# Changing a minibinder against bacterial acireductone dioxygenase

The target is bacterial acireductone dioxygenase.

Target sequence: MAELTPLWTLNPTRDPKRIAAFLAERDIAYERWDLPEKVVQIASKSRLSDDEKTEVLDTFRAHLDRLAQDAGYVDADLIAIRSDFDGIDEALAKFDKVHYHDDDEVRAIVGGQGIFGFIADDGRQFLLRVEAGDYISVPKGMWHWFYCDDEKNITAIRLFRDTSGWVPHYRSTERGVPAS

Starting binder sequence: SKKRLYMIVDYLRLQIYIIFRNESKDDPDYQRLVSLANEMDEAIEEGDEEGVKRLAKELRRLIKEKRREIRSQ

Predicted structure:
Amino acid sequence: MAELTPLWTLNPTRDPKRIAAFLAERDIAYERWDLPEKVVQIASKSRLSDDEKTEVLDTFRAHLDRLAQDAGYVDADLIAIRSDFDGIDEALAKFDKVHYHDDDEVRAIVGGQGIFGFIADDGRQFLLRVEAGDYISVPKGMWHWFYCDDEKNITAIRLFRDTSGWVPHYRSTERGVPAS
Amino acid sequence: SKKRLYMIVDYLRLQIYIIFRNESKDDPDYQRLVSLANEMDEAIEEGDEEGVKRLAKELRRLIKEKRREIRSQ
Repeated sequence: MAELTPLWTLNPTRDPKRIAAFLAERDIAYERWDLPEKVVQIASKSRLSDDEKTEVLDTFRAHLDRLAQDAGYVDADLIAIRSDFDGIDEALAKFDKVHYHDDDEVRAIVGGQGIFGFIADDGRQFLLRVEAGDYISVPKGMWHWFYCDDEKNITAIRLFRDTSGWVPHYRSTERGVPAS
Repeated sequence: SKKRLYMIVDYLRLQIYIIFRNESKDDPDYQRLVSLANEMDEAIEEGDEEGVKRLAKELRRLIKEKRREIRSQ
């Protein structure tokens, strides 16, 4: 279950109704997806074959078809972050900078965990720890960053309308740091 | 603007959150830092610009000092 931490209170919550309401007020779509045991097993592997990635995507075909119809997310792939990947710290550093995109950033977590940070329109910042079973859609134009804990272990389905909209527009070189 | 000042204080709270992620919230250093961040919010709400600057400077100093202390352990 996700964990929401408004930084102005430093009081986390794991209550899914409170999390969903908080995020909806800020135009962040959030869902819980049921993960079949076969997906949990595949997503826990250190390396996934192309066939295993396809099997995970096929498992969620009903979700993917709904999102394509309702939100235009017509394409999907599966990514994994592991602590022993070549160049992983450099790749993670790109996500850990405050940025926004010209299209929605859409992720369904099928394994591991990670942390999103957000800057709301009023300047207040909050963290959302996501884990296996969490779906999130970060709307275009929203300032955010993403980082991993020390495990550096997350497996996610990415959903797209158009990959050209994922070009990041950076505000800062550090997480949560305001532009001067 | 209040927006910019809230971004700053919540950034400082992020640093507190990271530093104390494996510590008890009953830690006196944690309590002190959280109290100062709450005072900074009050100064922002009141439009007390000199108070905001003073509290931000003190918070940055104490956060840096605590970070050094943890790294040396």

All structures and binding effects here are computed predictions, not measurements.

## Trial 1: Y11V/Y30M

Binder Tyr11, on the first helix, hydrogen-bonds to target Glu174 and rests against target Gly176 and Val177. Binder Tyr30, on the second helix, only grazes target Leu10.

The predicted effect is strongly negative. Val11 keeps only the contact with target Val177, and Met30 remains marginal. Valine may be too short to cover this target loop, although the changes are not tested separately. The starting sequence remains the working design.

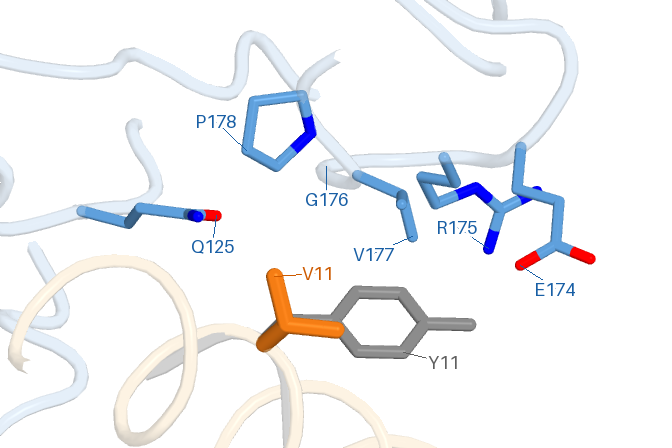
Y11V beside target Glu174, Gly176 and Val177, with the old side chain gray, the new one orange and target residues blue. These views use one predicted model apiece and draw its polar contacts as dashes; the text follows the consensus of the predictions, so the two can differ.

## Trial 2: Y11M/R13K/Y30L

The same tyrosines change along with binder Arg13, which lies against target Leu7, Trp8 and Leu10, near the like-charged target Arg124.

Predicted affinity decreases sharply. Met11 reaches only target Val177, Lys13 trades its packing for a hydrogen bond to the target Trp8 backbone, and Leu30 makes no lasting contact. A flexible hydrophobic chain may be a poor substitute for the Tyr11 ring.

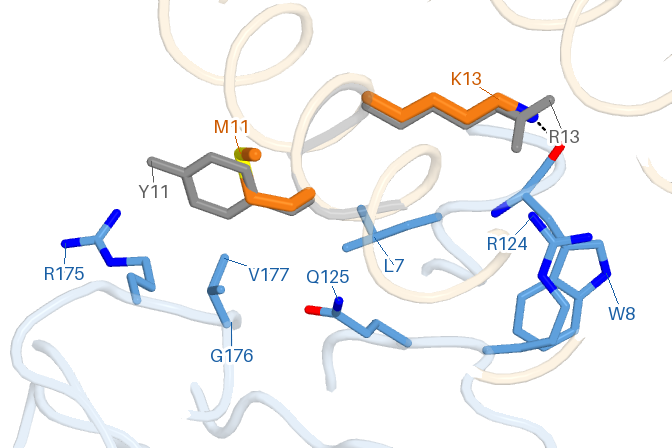
R13K and Y11M with target Trp8, Arg124 and Val177.

## Trial 3: Y11S/Y17Q

Binder Tyr11 now changes together with Tyr17, which sits further along the first helix against target Thr5, Leu10 and Leu127.

This variant comes out behind in the prediction. Ser11 hydrogen-bonds to target Gln125 and the Gly176 backbone, while Gln17 retains only target Leu10. Binder Leu14 and Ile18 also lose target Arg175. The new polar bonds apparently do not repay the lost packing.

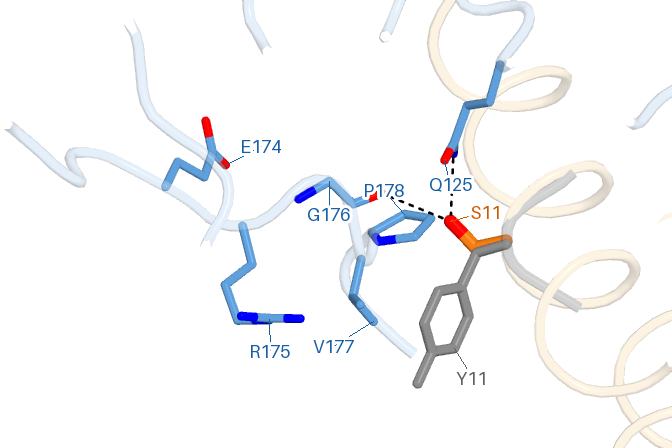
Y11S with target Gln125, Gly176 and Val177.

## Trial 4: R4Q/D10K

Binder Arg4 hydrogen-bonds to the target Ala179 backbone. Binder Asp10 nestles beside target Leu7 and Trp8, forming a salt bridge with target Arg124 and a hydrogen bond to the Gln125 backbone.

The pair is predicted to be severely damaging, and the binder cannot be placed reliably. Repulsion between the new lysine and target Arg124 is one plausible cause.

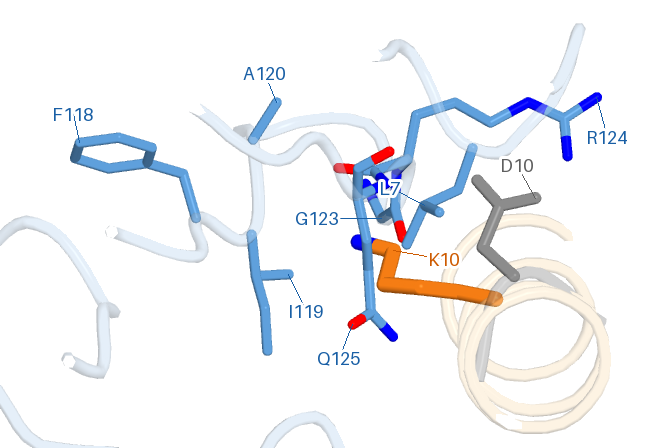
D10K laid onto the working design's pose, near target Leu7, Arg124 and Gln125.

## Trial 5: Y6D/Y17D

Aspartates replace binder Tyr6, which leans on target Arg124, and binder Tyr17, which covers target Thr5, Leu10 and Leu127.

The result is expected to be a much weaker binder. Asp6 still meets target Arg124, but Asp17 hardly reaches the leucines, and binder Met7 loses its backbone hydrogen bond to target Gly123. A short, charged side chain probably suits the leucine patch poorly.

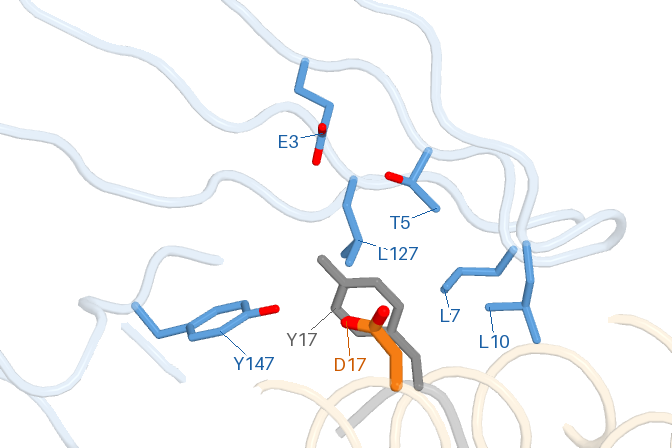
Y17D with target Thr5, Leu10 and Leu127.

## Trial 6: Y6H/V9L

Both binder positions lie near target Arg124: Tyr6 presses against it, while Val9 just brushes it.

Predicted affinity decreases greatly. His6 keeps the contact and adds a hydrogen bond, Leu9 finds no steady partner, and the backbone bond between binder Met7 and target Gly123 disappears. That loss may matter, but the contacts do not clearly explain so large a drop.

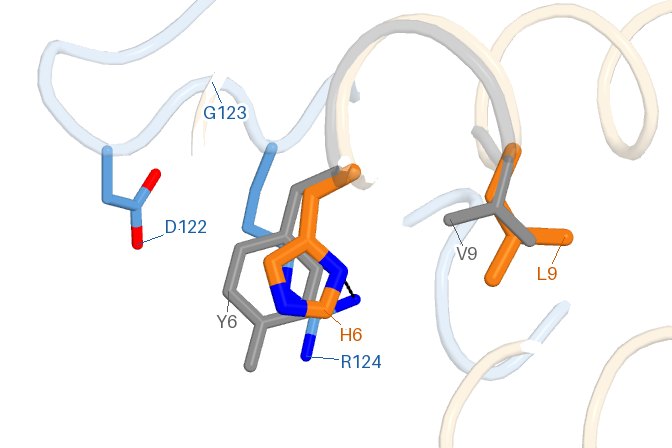
Y6H and V9L with target Asp122, Gly123 and Arg124.

## Trial 7: M7H/D10W/R13M

Binder Met7 fits against target Ile119, Gly123 and Pro178, and its backbone bonds to target Gly123 and Gln125. Binder Asp10 pairs with target Arg124, and binder Arg13 covers target Leu7, Trp8 and Leu10.

The variant falls far behind in the prediction, with no dependable binding geometry. Tryptophan may crowd the space at binder position 10, though any of the changes could contribute.

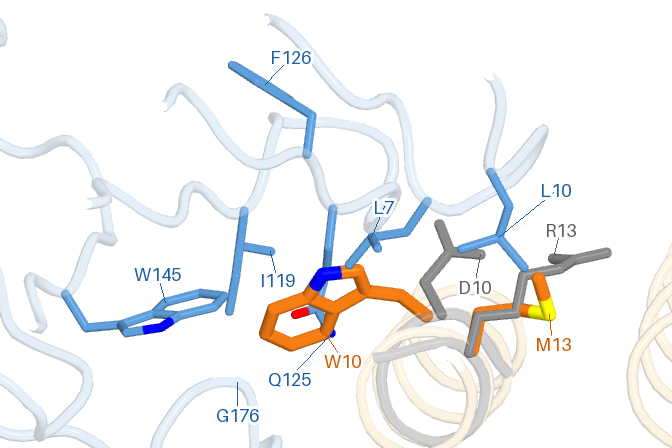
D10W and R13M laid onto the working design's pose, near target Leu7, Leu10 and Gln125.

## Trial 8: L14A/D41Q

Binder Leu14 sits among target Leu7, Leu127, Trp145 and Arg175. From the second helix, binder Asp41 forms a salt bridge with target Arg124.

The predicted effect is very negative, and the binder's placement becomes uncertain. Alanine presumably leaves a hydrophobic hollow unfilled, while glutamine removes the charge needed for the salt bridge.

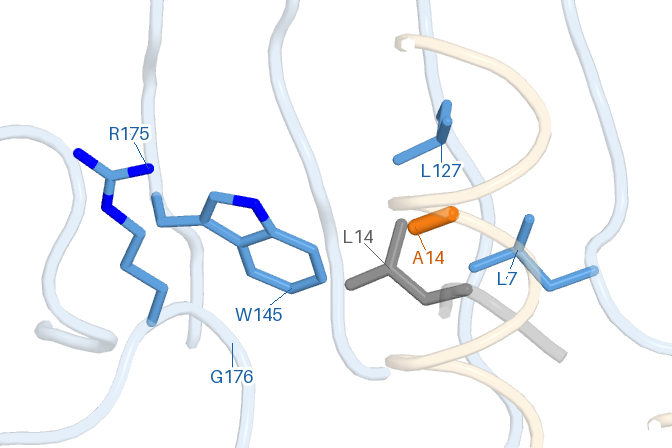
L14A with target Leu7, Leu127, Trp145 and Arg175.

## Trial 9: L14H/D41S

The same binder residues change again: Leu14, in its largely hydrophobic hollow, and Asp41, the partner of target Arg124.

A weaker binder is expected. His14 keeps target Leu7, Leu127 and Trp145 and hydrogen-bonds to target Tyr147, but loses target Arg175. Ser41 makes no stable contact. Histidine seems to fill the site better than alanine, yet its polarity or the missing salt bridge may still be costly.

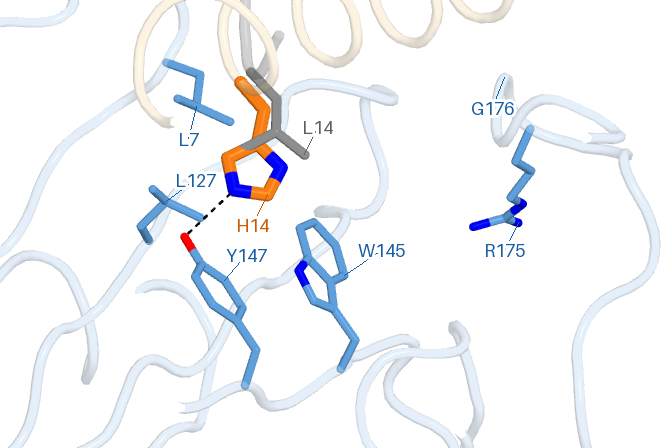
L14H with target Leu127, Trp145 and Tyr147.

## Trial 10: Y6R/D10G

Binder Tyr6 and Asp10 both engage target Arg124, the first through packing and the second also through charge.

Together the changes are predicted to be highly damaging. Arg6 hydrogen-bonds to the target Asp122 backbone and lies along Gly123 and Arg124, while Gly10 makes little contact. Binder Asp41 also loses its salt bridge. In this setting, target Arg124 gains a positive neighbour and loses its acidic partners, which may explain the decline.

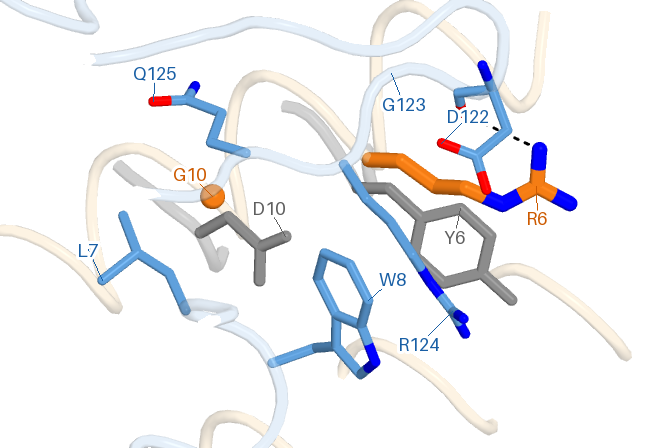
D10G and Y6R with target Asp122, Arg124 and Gln125.

## Trial 11: R13I/K25F

Binder Arg13 rests on target Leu7, Trp8 and Leu10. Lys25, in a binder loop, hydrogen-bonds to the backbone of that same Leu10.

The prediction puts this pair far behind. Ile13 keeps the target leucines but not Trp8, and Phe25 has no consistent contact. Binder Tyr11 loses its bond to target Glu174, and binder Tyr17 leaves target Thr5. Several small losses may be adding up.

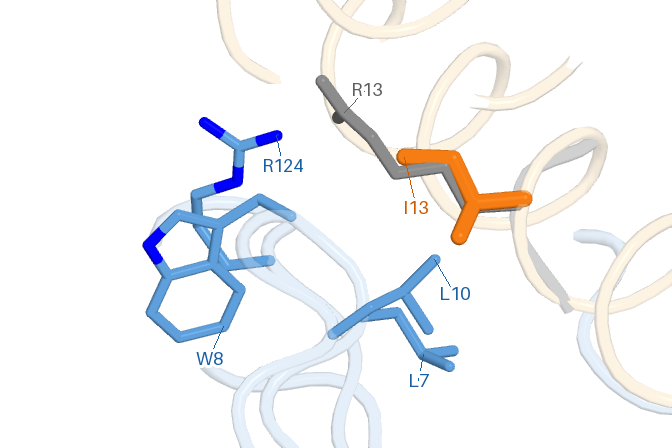
R13I with target Leu7, Trp8 and Leu10.

## Trial 12: Y6R/M7T/R13G

The working design is still the starting sequence. Its Tyr6 touches target Arg124, its Met7 meets target Ile119, Gly123 and Pro178, and its Arg13 holds a positive charge near target Arg124.

Predicted affinity increases, and this becomes the working design. Arg6 and Thr7 hydrogen-bond to the backbones of target Asp122 and Gly123, respectively. Gly13 touches little, but binder Ile16 and Val34 now reach target Leu10, and binder Asp41 meets target Trp8. Removing Arg13 may relieve repulsion and let both helices settle closer, although no single change can be credited.

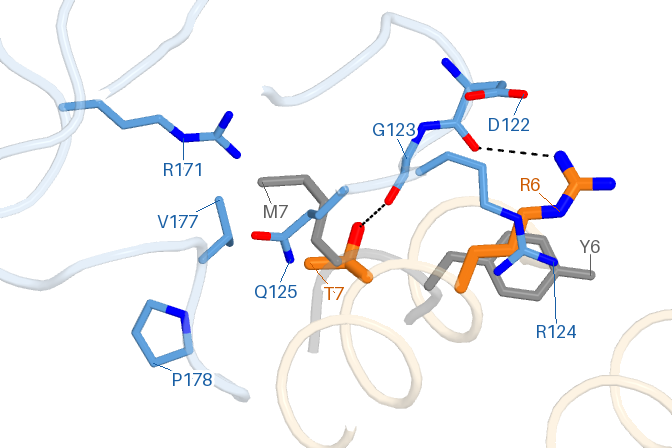
M7T and Y6R with target Asp122, Gly123, Arg124 and Val177.

## Trial 13: R21E/K25E

These charge reversals fall in a binder loop, where Arg21 has no regular partner and Lys25 now only skims target Pro12.

They are predicted to be tolerated, with essentially no difference, and are not carried forward. Glu21 grazes target Tyr147, Glu25 makes no lasting contact, and binder Asn38 picks up target Thr9. These loop positions appear peripheral to the interface.

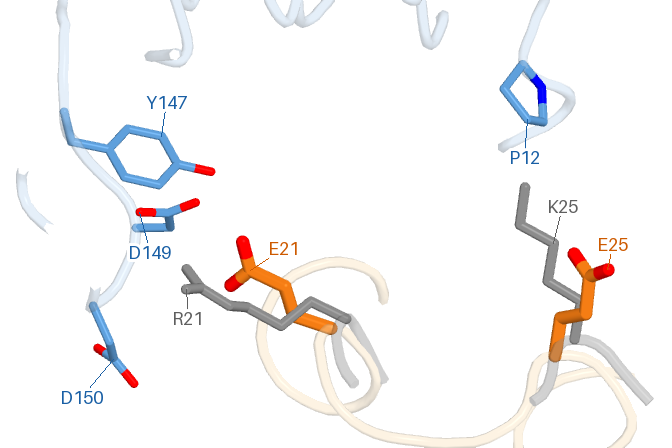
R21E and K25E with target Pro12 and Tyr147.

## Trial 14: V9Y/Y11N/L14N

Binder Val9 lightly brushes target Leu7 and Arg124. Binder Tyr11 now lies across target Gly176, Val177 and Pro178, and binder Leu14 still occupies the hollow by target Leu127 and Trp145.

Predicted affinity decreases steeply, and no trustworthy arrangement emerges. Small polar asparagines probably cannot replace the packing at positions 11 and 14, though the added tyrosine may also interfere.

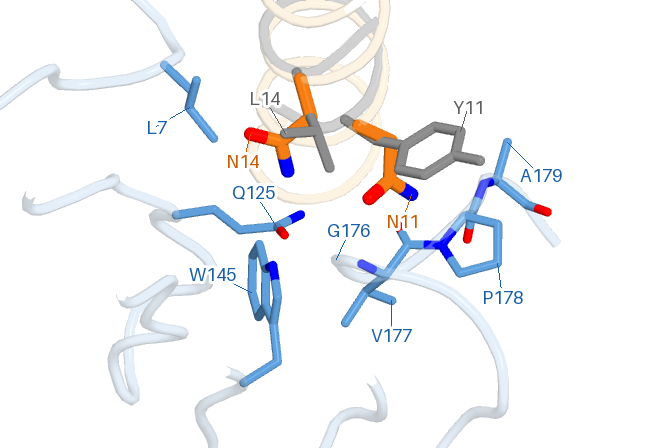
L14N and Y11N laid onto the working design's pose, near target Trp145, Gly176 and Val177.

## Trial 15: T7E/D10G

Binder Thr7 hydrogen-bonds to target Gly123 and Gln125 and touches Val177. Binder Asp10 still pairs with target Arg124 and bonds to the Gln125 backbone.

The predicted effect is positive, and both changes enter the working design. Glu7 forms a salt bridge with target Arg171 and restores the contacts methionine had with target Ile119, Gly123 and Pro178. Gly10 scarcely meets the target.

D10G also appears in the unfavorable trial 10, but here binder Asp41 keeps its bridge to target Arg124. That, with the new charge pair, may make Asp10 dispensable.

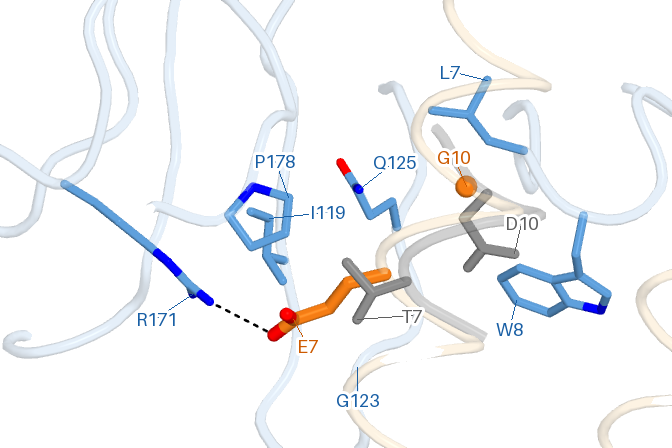
T7E and D10G with target Ile119, Gly123, Arg171 and Pro178.

## Trial 16: G10W/Y11M/G13Y

Binder Gly10 and Gly13 both lie at the edge of contact with target Leu7, while binder Tyr11 covers target Gly176 and Val177.

This is expected to be a far weaker binder, and its position cannot be assigned with confidence. Large rings in place of the glycines may hold the helix away from the target, and losing Tyr11 could add to the cost.

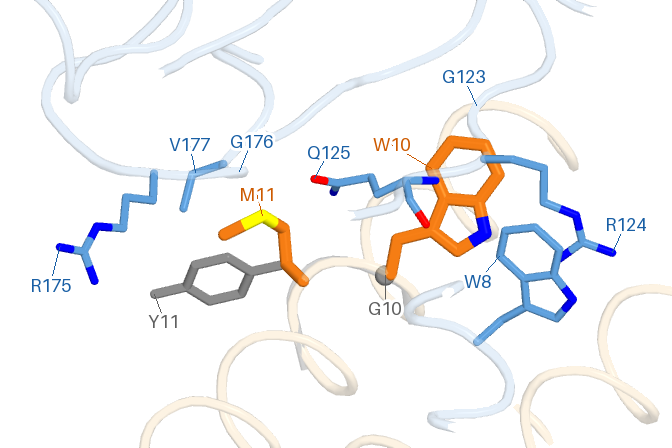
G10W and Y11M laid onto the working design's pose, near target Trp8, Gln125 and Val177.

## Trial 17: R6E/V34W

Binder Arg6 bonds to the target Asp122 backbone and lies along Gly123 and Arg124. Binder Val34, on the second helix, touches target Leu10.

The changes are predicted to be very damaging, leaving no reliable complex to inspect. Glutamate cannot donate arginine's hydrogen bond and may be repelled by target Asp122, while tryptophan may be too bulky beside target Leu10.

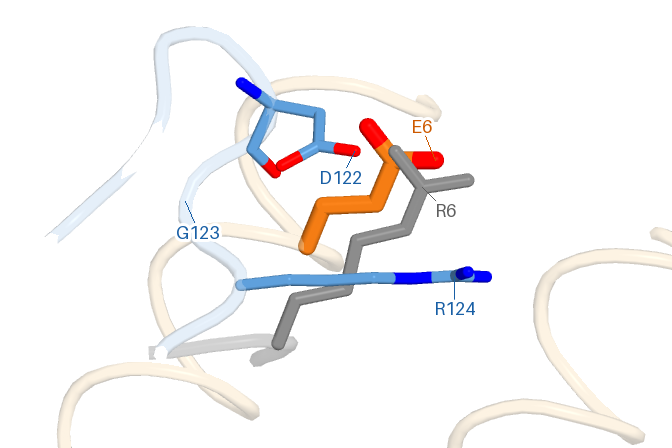
R6E with target Asp122, Gly123 and Arg124.

## What this target wants from a binder

The best design comes from trial 15. It carries Y6R/M7E/D10G/R13G relative to the start and is predicted to bind more strongly, with a confidently modelled interface.

Final sequence: SKKRLREIVGYLGLQIYIIFRNESKDDPDYQRLVSLANEMDEAIEEGDEEGVKRLAKELRRLIKEKRREIRSQ

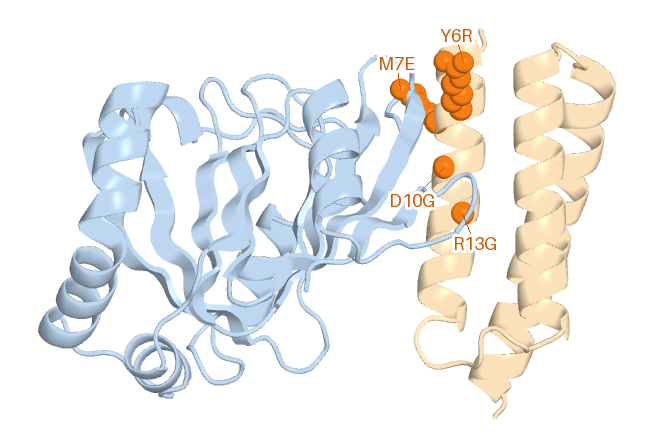
The final complex, with the target pale blue, the binder pale orange and side chains that differ from the start as orange spheres.

The predictions favor an interface carried mainly by the binder's first helix. They prefer an aromatic Tyr11 against target Gly176 and Val177, a hydrophobic Leu14 against target Leu7, Leu127 and Trp145, and an aromatic Tyr17 against target Thr5 and Leu127. Binder Ile16 and Val34 add nonpolar contact with target Leu10.

Around this core, the favored polar pairs are binder Glu7 with target Arg171, binder Asp41 and Glu45 with target Arg124, and binder Arg6 with the target Asp122 backbone. In that company, glycine suits binder positions 10 and 13.

Because every trial combines changes, these preferences remain inferences. The predictions argue against shrinking binder positions 11, 14 and 17 or making them more polar, putting bulky rings at 10, 13 or 34, placing an acid at 6, and leaving target Arg124 without an acidic partner.